# Designing a minibinder against protocadherin gamma-A7

The target is a cadherin domain of human protocadherin gamma-A7.

Target sequence: LTEEINVKIMENTAPGVRFPLSEAGDPDVGTNSLQSYQLSPNRHFSLAVQSGDDETKYPELVLERVLDREEERVHHLVLTASDGGDPPRSSTAHIQVTVVDVNDHTPVF

Starting binder sequence: SKYLKYLIRRIQQYYQQYEELIKKDPGQGKQYLMQIKLWVQTLIKQMPPEEAAQLQQYLEYFEKLIEELES

Predicted starting complex, target first:
């Protein structure tokens, strides 16, 4: 995992939209493969794991509730990845979700 | 790389979802396309230049589509 993951989400994004978070760092140690991902507790996001063509598991952030930039402009989340090694290895990444106002992207001349 | 292949497949899936959405709700479709564009822009900043170049063509296509929707 990268140490920090930055995601920008427009505040009017519909629930159900998914955002890939990271390339799957596969901490393959001999015969072991990546076993799990865990997302820190929060009210707006859940974690989905998508299998790629070669059974690689890619974490994706799922929007569960409509975001309100006035309530919270930046969401801080922690993603943990663990393998099944002996001993197991794990790593963490910090996710910073920035809520973007649609009007902020309209050019003014 | 395997991750780039995965991302391209997801971009193509998001584009298919956009095509269905724009038929039902043009305003929501445009907003969804803008979110896809923003996501691709963010990816390009975090990738090696060789891989970013492959995503750049998708970004340029989405920008063109958004301009057409606004005209």

All structures and binding changes here are computer predictions, not laboratory measurements.

## Helix 1 opposite the target's E60

Binder R10, in helix 1, forms a salt bridge with target E60 while lying near the like charge of target R18. Is R10Q predicted to damage binding?

Result: It is, severely, and the starting binder remains the parent sequence. The variant has no reliable placement on the target. Neutral glutamine avoids repulsion from R18, but the salt bridge it gives up probably matters more.

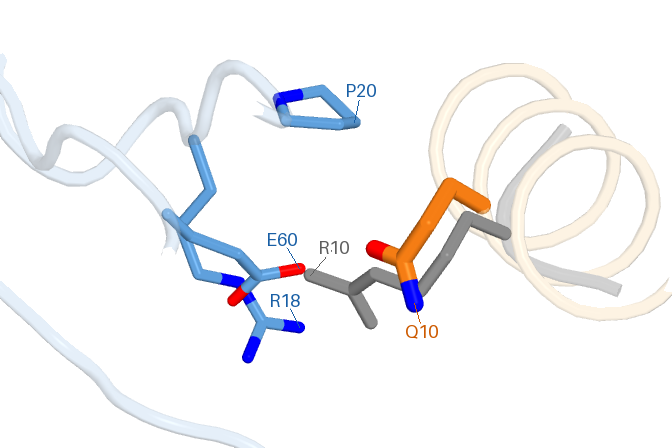
R10Q beside target R18, P20 and E60, with the old side chain gray, the new one orange and target residues blue. Each close-up shows one of several predicted models, with close polar atoms joined by dashes; a bond that most other predictions lack is treated as absent in the text.

One turn away, binder Y6 packs against target P20, Q50 and Y58 and hydrogen-bonds to E60, the partner of binder R10. Is Y6Q/R10Y predicted to be the better binder?

Result: No, it is predicted to be far worse and is dropped. Its position on the target is uncertain. Losing the charge at position 10 may be enough to explain this, so the effect of Y6Q is unknown.

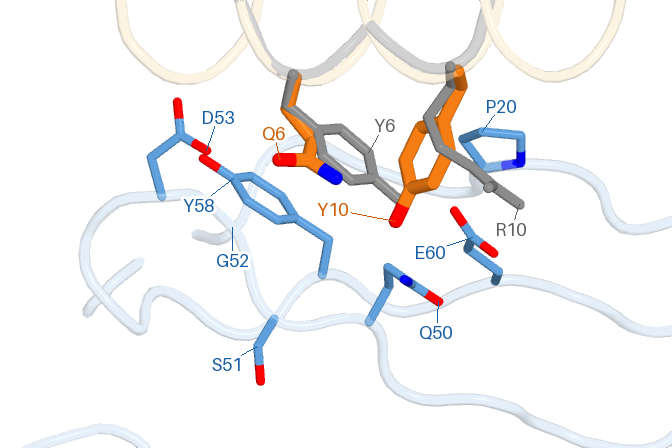
Y6Q/R10Y laid onto the parent's pose, near target P20, Q50, Y58 and E60.

## Helix 2 and its surroundings

Binder Q46, in helix 2, hydrogen-bonds to the backbone of target N6, in a strand. What would you expect from Q46S?

Result: Expect weaker binding, so Q46 stays. No dependable complex emerges. Serine can also form hydrogen bonds, but is probably too short to reach the strand.

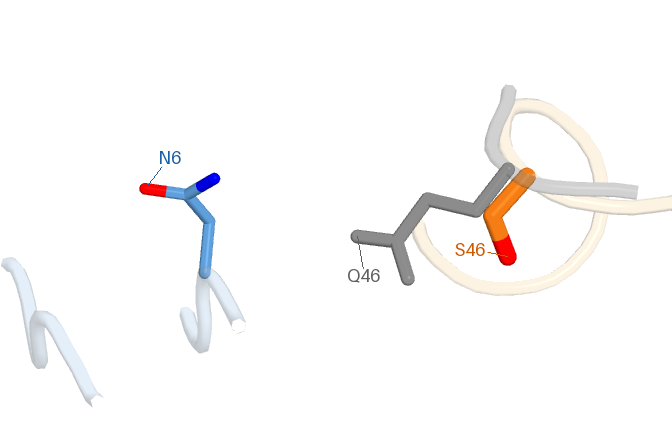
Q46S near target N6.

Binder L38, in helix 2, rests against target K8, while binder Y6 contacts target P20, Q50, Y58 and E60. Is Y6W/L38I worth making?

Result: Probably not; binding is predicted to fall, and the parent is retained. The design cannot be placed with confidence. Tryptophan lacks tyrosine's hydroxyl and isoleucine branches closer to the backbone than leucine, so either could disturb the fit.

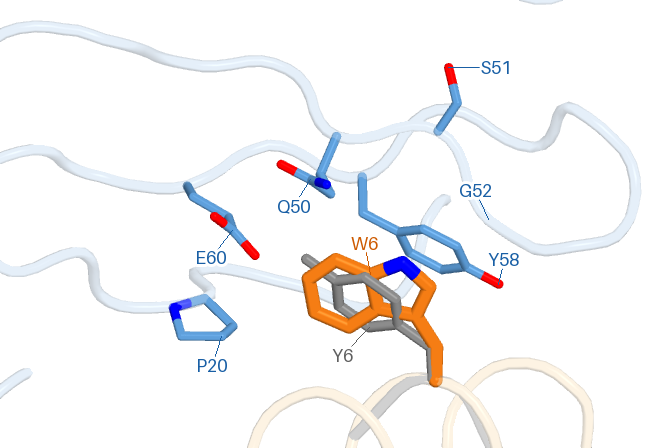
Y6W laid onto the parent's pose, near target P20, Q50, Y58 and E60.

Binder Q31, early in helix 2, hydrogen-bonds to N12 in a target loop. Does Q31W impair predicted binding?

Result: Yes, predicted binding is impaired, and Q31 is kept. The binder's placement becomes unclear. A large, rigid ring may suit this polar spot less well than a flexible amide.

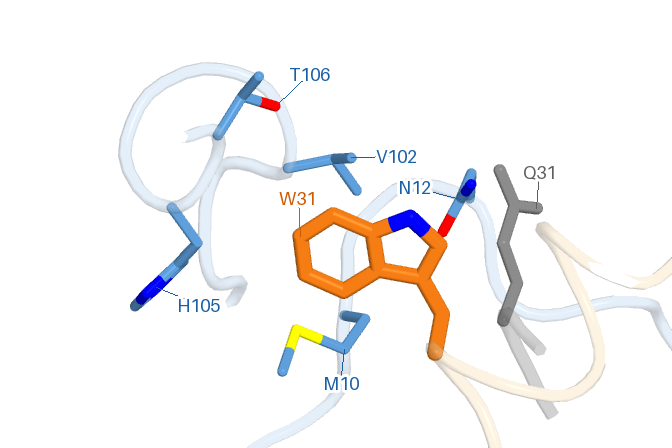
Q31W near target M10, N12 and H105.

In helix 2, binder G27 has no lasting target contact, and binder K45 sits near the positive charge of target K8. Can you tell whether G27I/K45E compromises predicted binding?

Result: It doesn't; predicted binding strengthens, and this design becomes the parent sequence. I27 makes no lasting contact either, E45 only grazes K8, and binder Q35 adds packing against target M10. Removing the repulsion between two lysines is a plausible cause, though replacing glycine could also steady the helix. Neither substitution is tested alone.

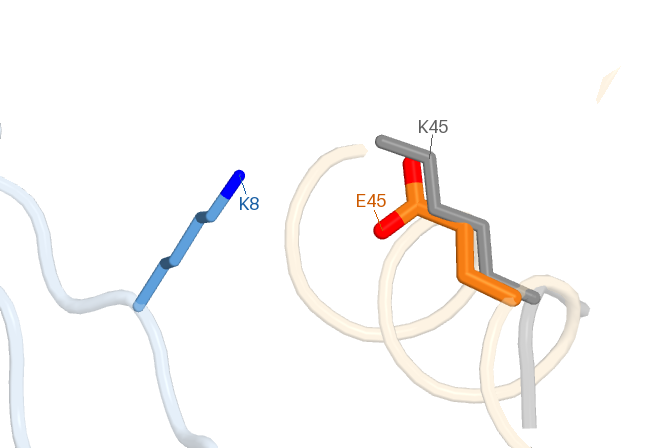
K45E beside target K8.

In this parent, binder R9 of helix 1 forms a salt bridge with target D53 and a hydrogen bond to the S51 backbone. Binder Q35 of helix 2 hydrogen-bonds to target T13 and the K8 and M10 backbones, and packs against I9, M10 and F19. Does R9L/Q35H damage predicted binding?

Result: It does; predicted binding suffers, and the pair is discarded. L9 loses hold of the target. H35 keeps the bond to T13 and lies against M10, N12 and T13, but makes neither backbone bond. Contacts elsewhere shift both ways, and the lost polar links at either position could explain the decline.

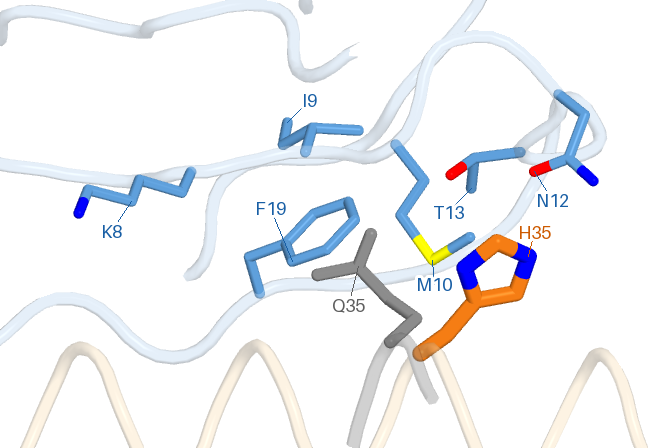
Q35H among target K8, I9, M10, N12, T13 and F19.

## Along helix 1

At the start of helix 1, binder K2 forms a salt bridge with target D54. Binder Y3 hydrogen-bonds to the target's S22 backbone and packs against S22, E23 and Y58. Is K2Y/Y3K predicted to bind better?

Result: No, it is predicted to bind much worse, and the parent stands. No convincing pose is found. The swap preserves composition but moves both the charge and the ring, and lysine is probably a poor replacement for the flat aromatic surface at position 3.

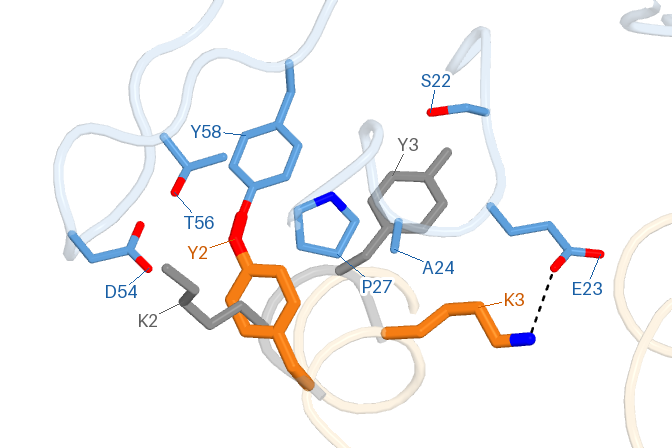
K2Y/Y3K near target S22, E23, D54 and Y58.

Binder Y18, farther along helix 1, has no persistent contact with the target. What would you expect from Y18M?

Result: Expect weaker binding, so Y18 stays. Methionine makes no persistent contact either, leaving the result unexplained by the interface. The tyrosine may help support the binder's own fold.

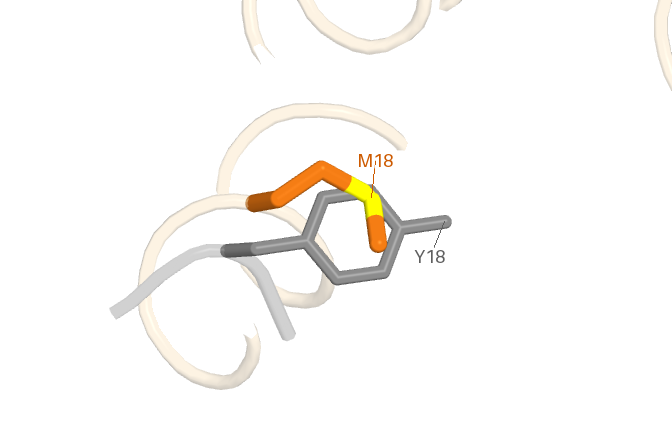
Y18M, with no target residue close enough to be drawn.

Binder Y6 now packs against target Q50 and Y58 and still hydrogen-bonds to E60. Is Y6M worth making?

Result: Probably not; a steep fall in binding is predicted, and Y6 is kept. The modelled complex is unreliable. Methionine is hydrophobic but has neither ring nor hydroxyl, which suggests that this site needs more than a greasy side chain.

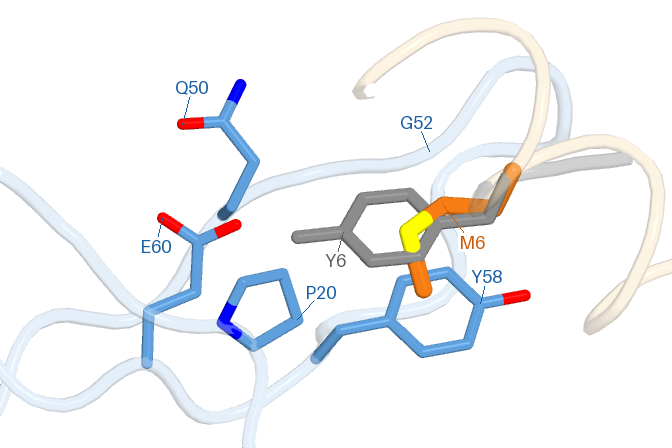
Y6M laid onto the parent's pose, near target P20, Q50, Y58 and E60.

Binder L7, in helix 1, rests on P20 in a target loop. Is L7Q expected to impair binding?

Result: Yes, predicted binding is badly impaired, and L7 stays. The design has no trustworthy pose. A polar amide probably sits poorly against proline's nonpolar ring, and may also loosen packing between the binder's helices.

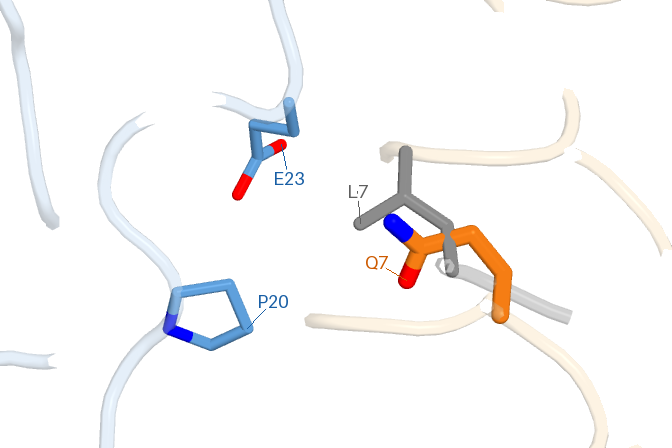
L7Q near target P20 and E23.

Binder Y14, in helix 1, hydrogen-bonds to the backbone of target R18 and packs against P20. Would Y14F compromise predicted binding?

Result: No, predicted binding improves, and Y14F joins the parent sequence. F14 packs against both R18 and P20. Binder Y3 and W39 gain hydrogen bonds to the backbones of target L21 and P20, respectively, and binder R10 gains contact with P20 as binder L7 loses it. Removing the hydroxyl may let the ring and its neighbors settle more closely.

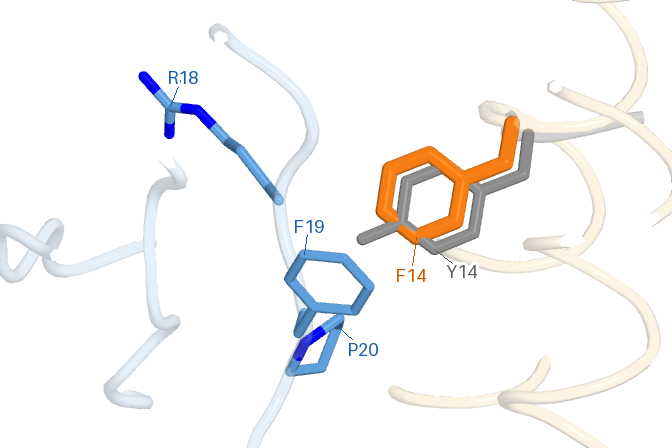
Y14F beside target R18, F19 and P20.

## Where both helices meet the target

Binder L38, midway along helix 2, now packs against the target's strand residues K8 and V100. Is L38W predicted to damage binding?

Result: It is, heavily, and L38 is retained. The binder no longer has a well-defined placement. Tryptophan is probably too bulky for a space that leucine fits.

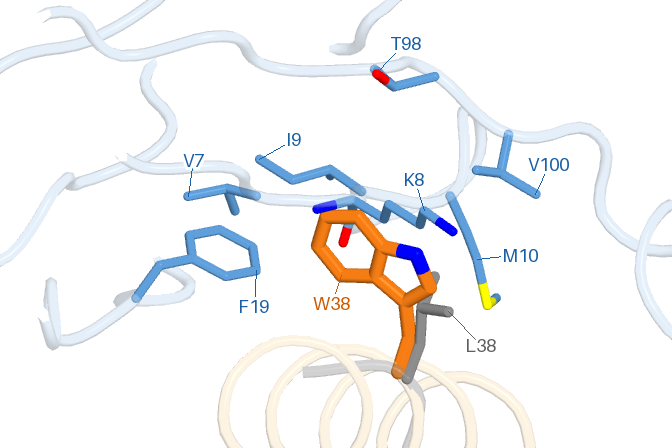
L38W laid onto the parent's pose, near target K8, I9, F19 and V100.

Binder Y6 packs against target P20, Q50, Y58 and E60 in this parent, and hydrogen-bonds to E60. Is Y6H predicted to be the better binder?

Result: No, it is predicted to be far worse and is set aside. Its pose is uncertain. Histidine offers a ring and hydrogen bonding, but is shorter. Together with the other substitutions here, this suggests that the site needs tyrosine's particular shape and reach.

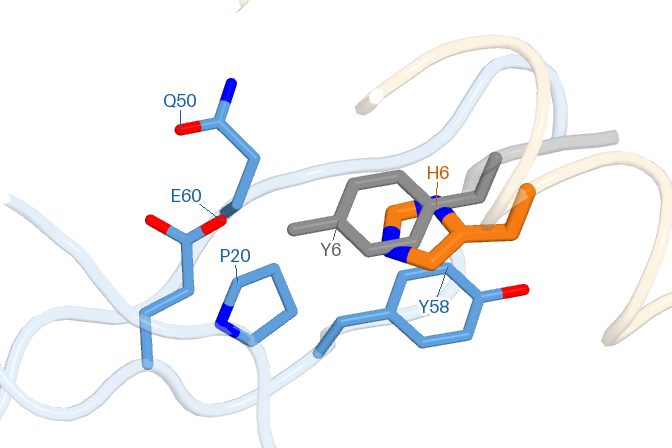
Y6H among target P20, Q50, Y58 and E60.

Binder Y3 hydrogen-bonds to the backbones of target L21 and S22 and packs against both residues and Y58. Binder F14 lies against target R18 and P20. What would you expect from Y3F/F14L?

Result: Expect much weaker binding; neither substitution is carried forward. F3 packs against S22, E23 and Y58 but lacks the hydrogen bonds, while L14 has no lasting target contact. Binder Q31 and L43 also lose their packing against target N12 and S22, respectively. The missing hydroxyl, the missing ring or both could be responsible.

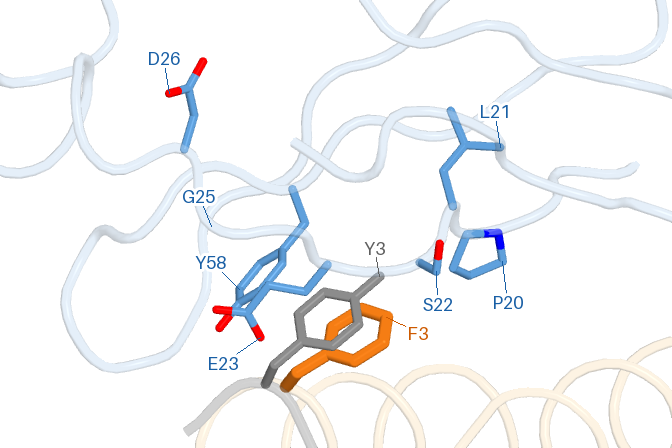
Y3F near target L21, S22, E23 and Y58.

Binder K2, at the tip of helix 1, now hydrogen-bonds to target T56. Is K2P worth making?

Result: Probably, yes. A gain in binding is predicted, and this design becomes the parent sequence. P2 only brushes target D54 and Y58, and binder Q31 loses its packing against target N12, so contacts do not explain the gain. Proline often suits the first turn of a helix and may stiffen this end.

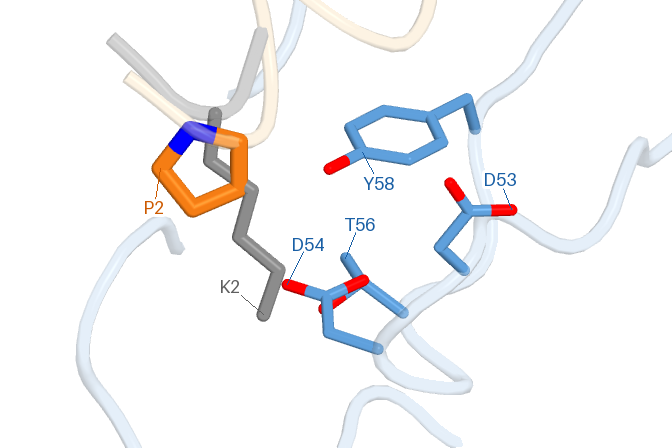
K2P near target D53, D54, T56 and Y58.

Binder L38 packs against target K8 and V100, and binder Q46 hydrogen-bonds to the target's N6 backbone while touching N6 and S22. Does L38M/Q46R impair predicted binding?

Result: Yes, predicted binding drops sharply, and the parent is unchanged. No credible pose emerges. Methionine lacks leucine's branched shape, and arginine is longer than glutamine and charged. Either mismatch could be the cause.

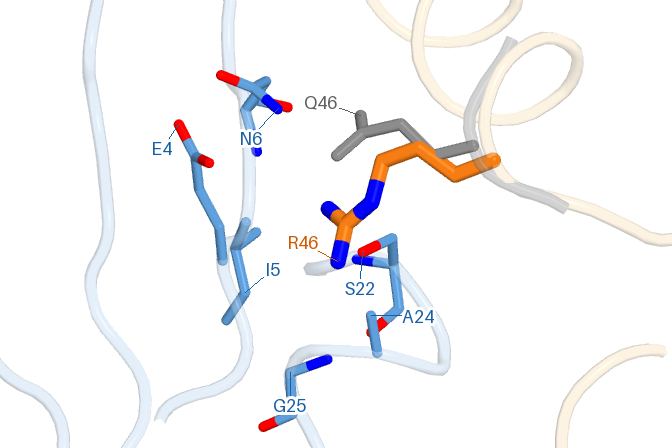
Q46R laid onto the parent's pose, near target E4, N6 and S22.

Binder W39, in helix 2, packs against target P20 and hydrogen-bonds to its backbone. Can you tell whether predicted binding is compromised by W39M?

Result: It isn't; predicted binding strengthens, and W39M is kept. M39 gives up the hydrogen bond but packs against both target F19 and P20. Binder L7 regains P20 and binder Q46 adds a hydrogen bond to target S22, while binder R10 and L43 lose packing against P20 and S22, respectively. A slimmer, flexible side chain may follow this surface more closely.

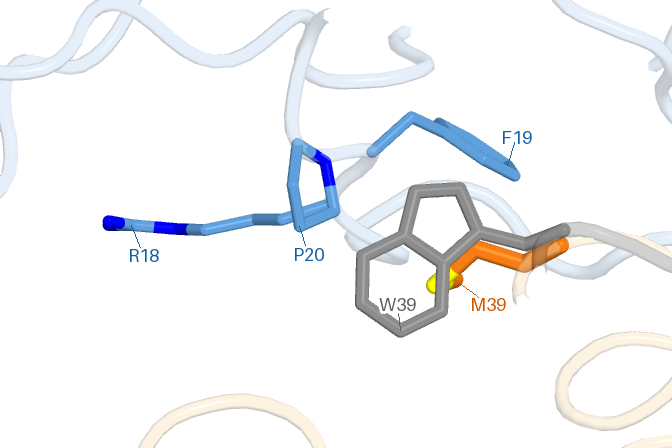
W39M beside target R18, F19 and P20.

## The whole interface

The best design carries K2P/Y14F/G27I/W39M/K45E. It is predicted to bind far better than the starting binder, and its interface is modelled with confidence.

Final sequence: SPYLKYLIRRIQQFYQQYEELIKKDPIQGKQYLMQIKLMVQTLIEQMPPEEAAQLQQYLEYFEKLIEELES

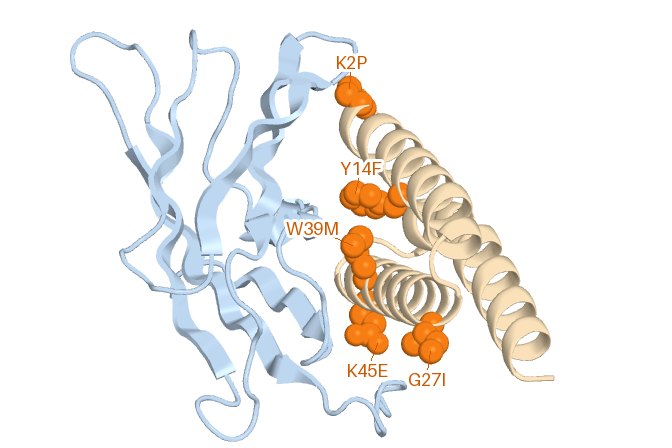
The final complex, with the target pale blue, the binder pale orange and side chains that differ from the start as orange spheres.

The predictions favor a nonpolar cluster around target F19 and P20, supplied by binder L7, F14, M39 and L43. At positions 14 and 39, packing appears to count for more than the original hydrogen bonds.

Around that cluster, they favor polar groups with the proper reach. In helix 1, binder Y6 and R10 both engage target E60, and these are strongly preferred to the replacements tried. In helix 2, binder Q46 reaches the target's N6 backbone, Q31 lies against N12, and L38 fits against K8 and V100. Binder Y3, R9 and Q35 also look worth keeping, for the target's L21 to E23 backbone, D53, and K8 and M10 backbones, respectively, though each is changed only as part of a pair.

The favored design also has proline at the start of helix 1 and E45 in a salt bridge with target K8, although the benefit of E45 cannot be separated from that of I27. The predictions argue against removing the positive charge at binder position 10, making position 7 polar, shortening position 46, putting tryptophan at 31 or 38, or assuming that a residue away from the target, such as Y18, is free to change.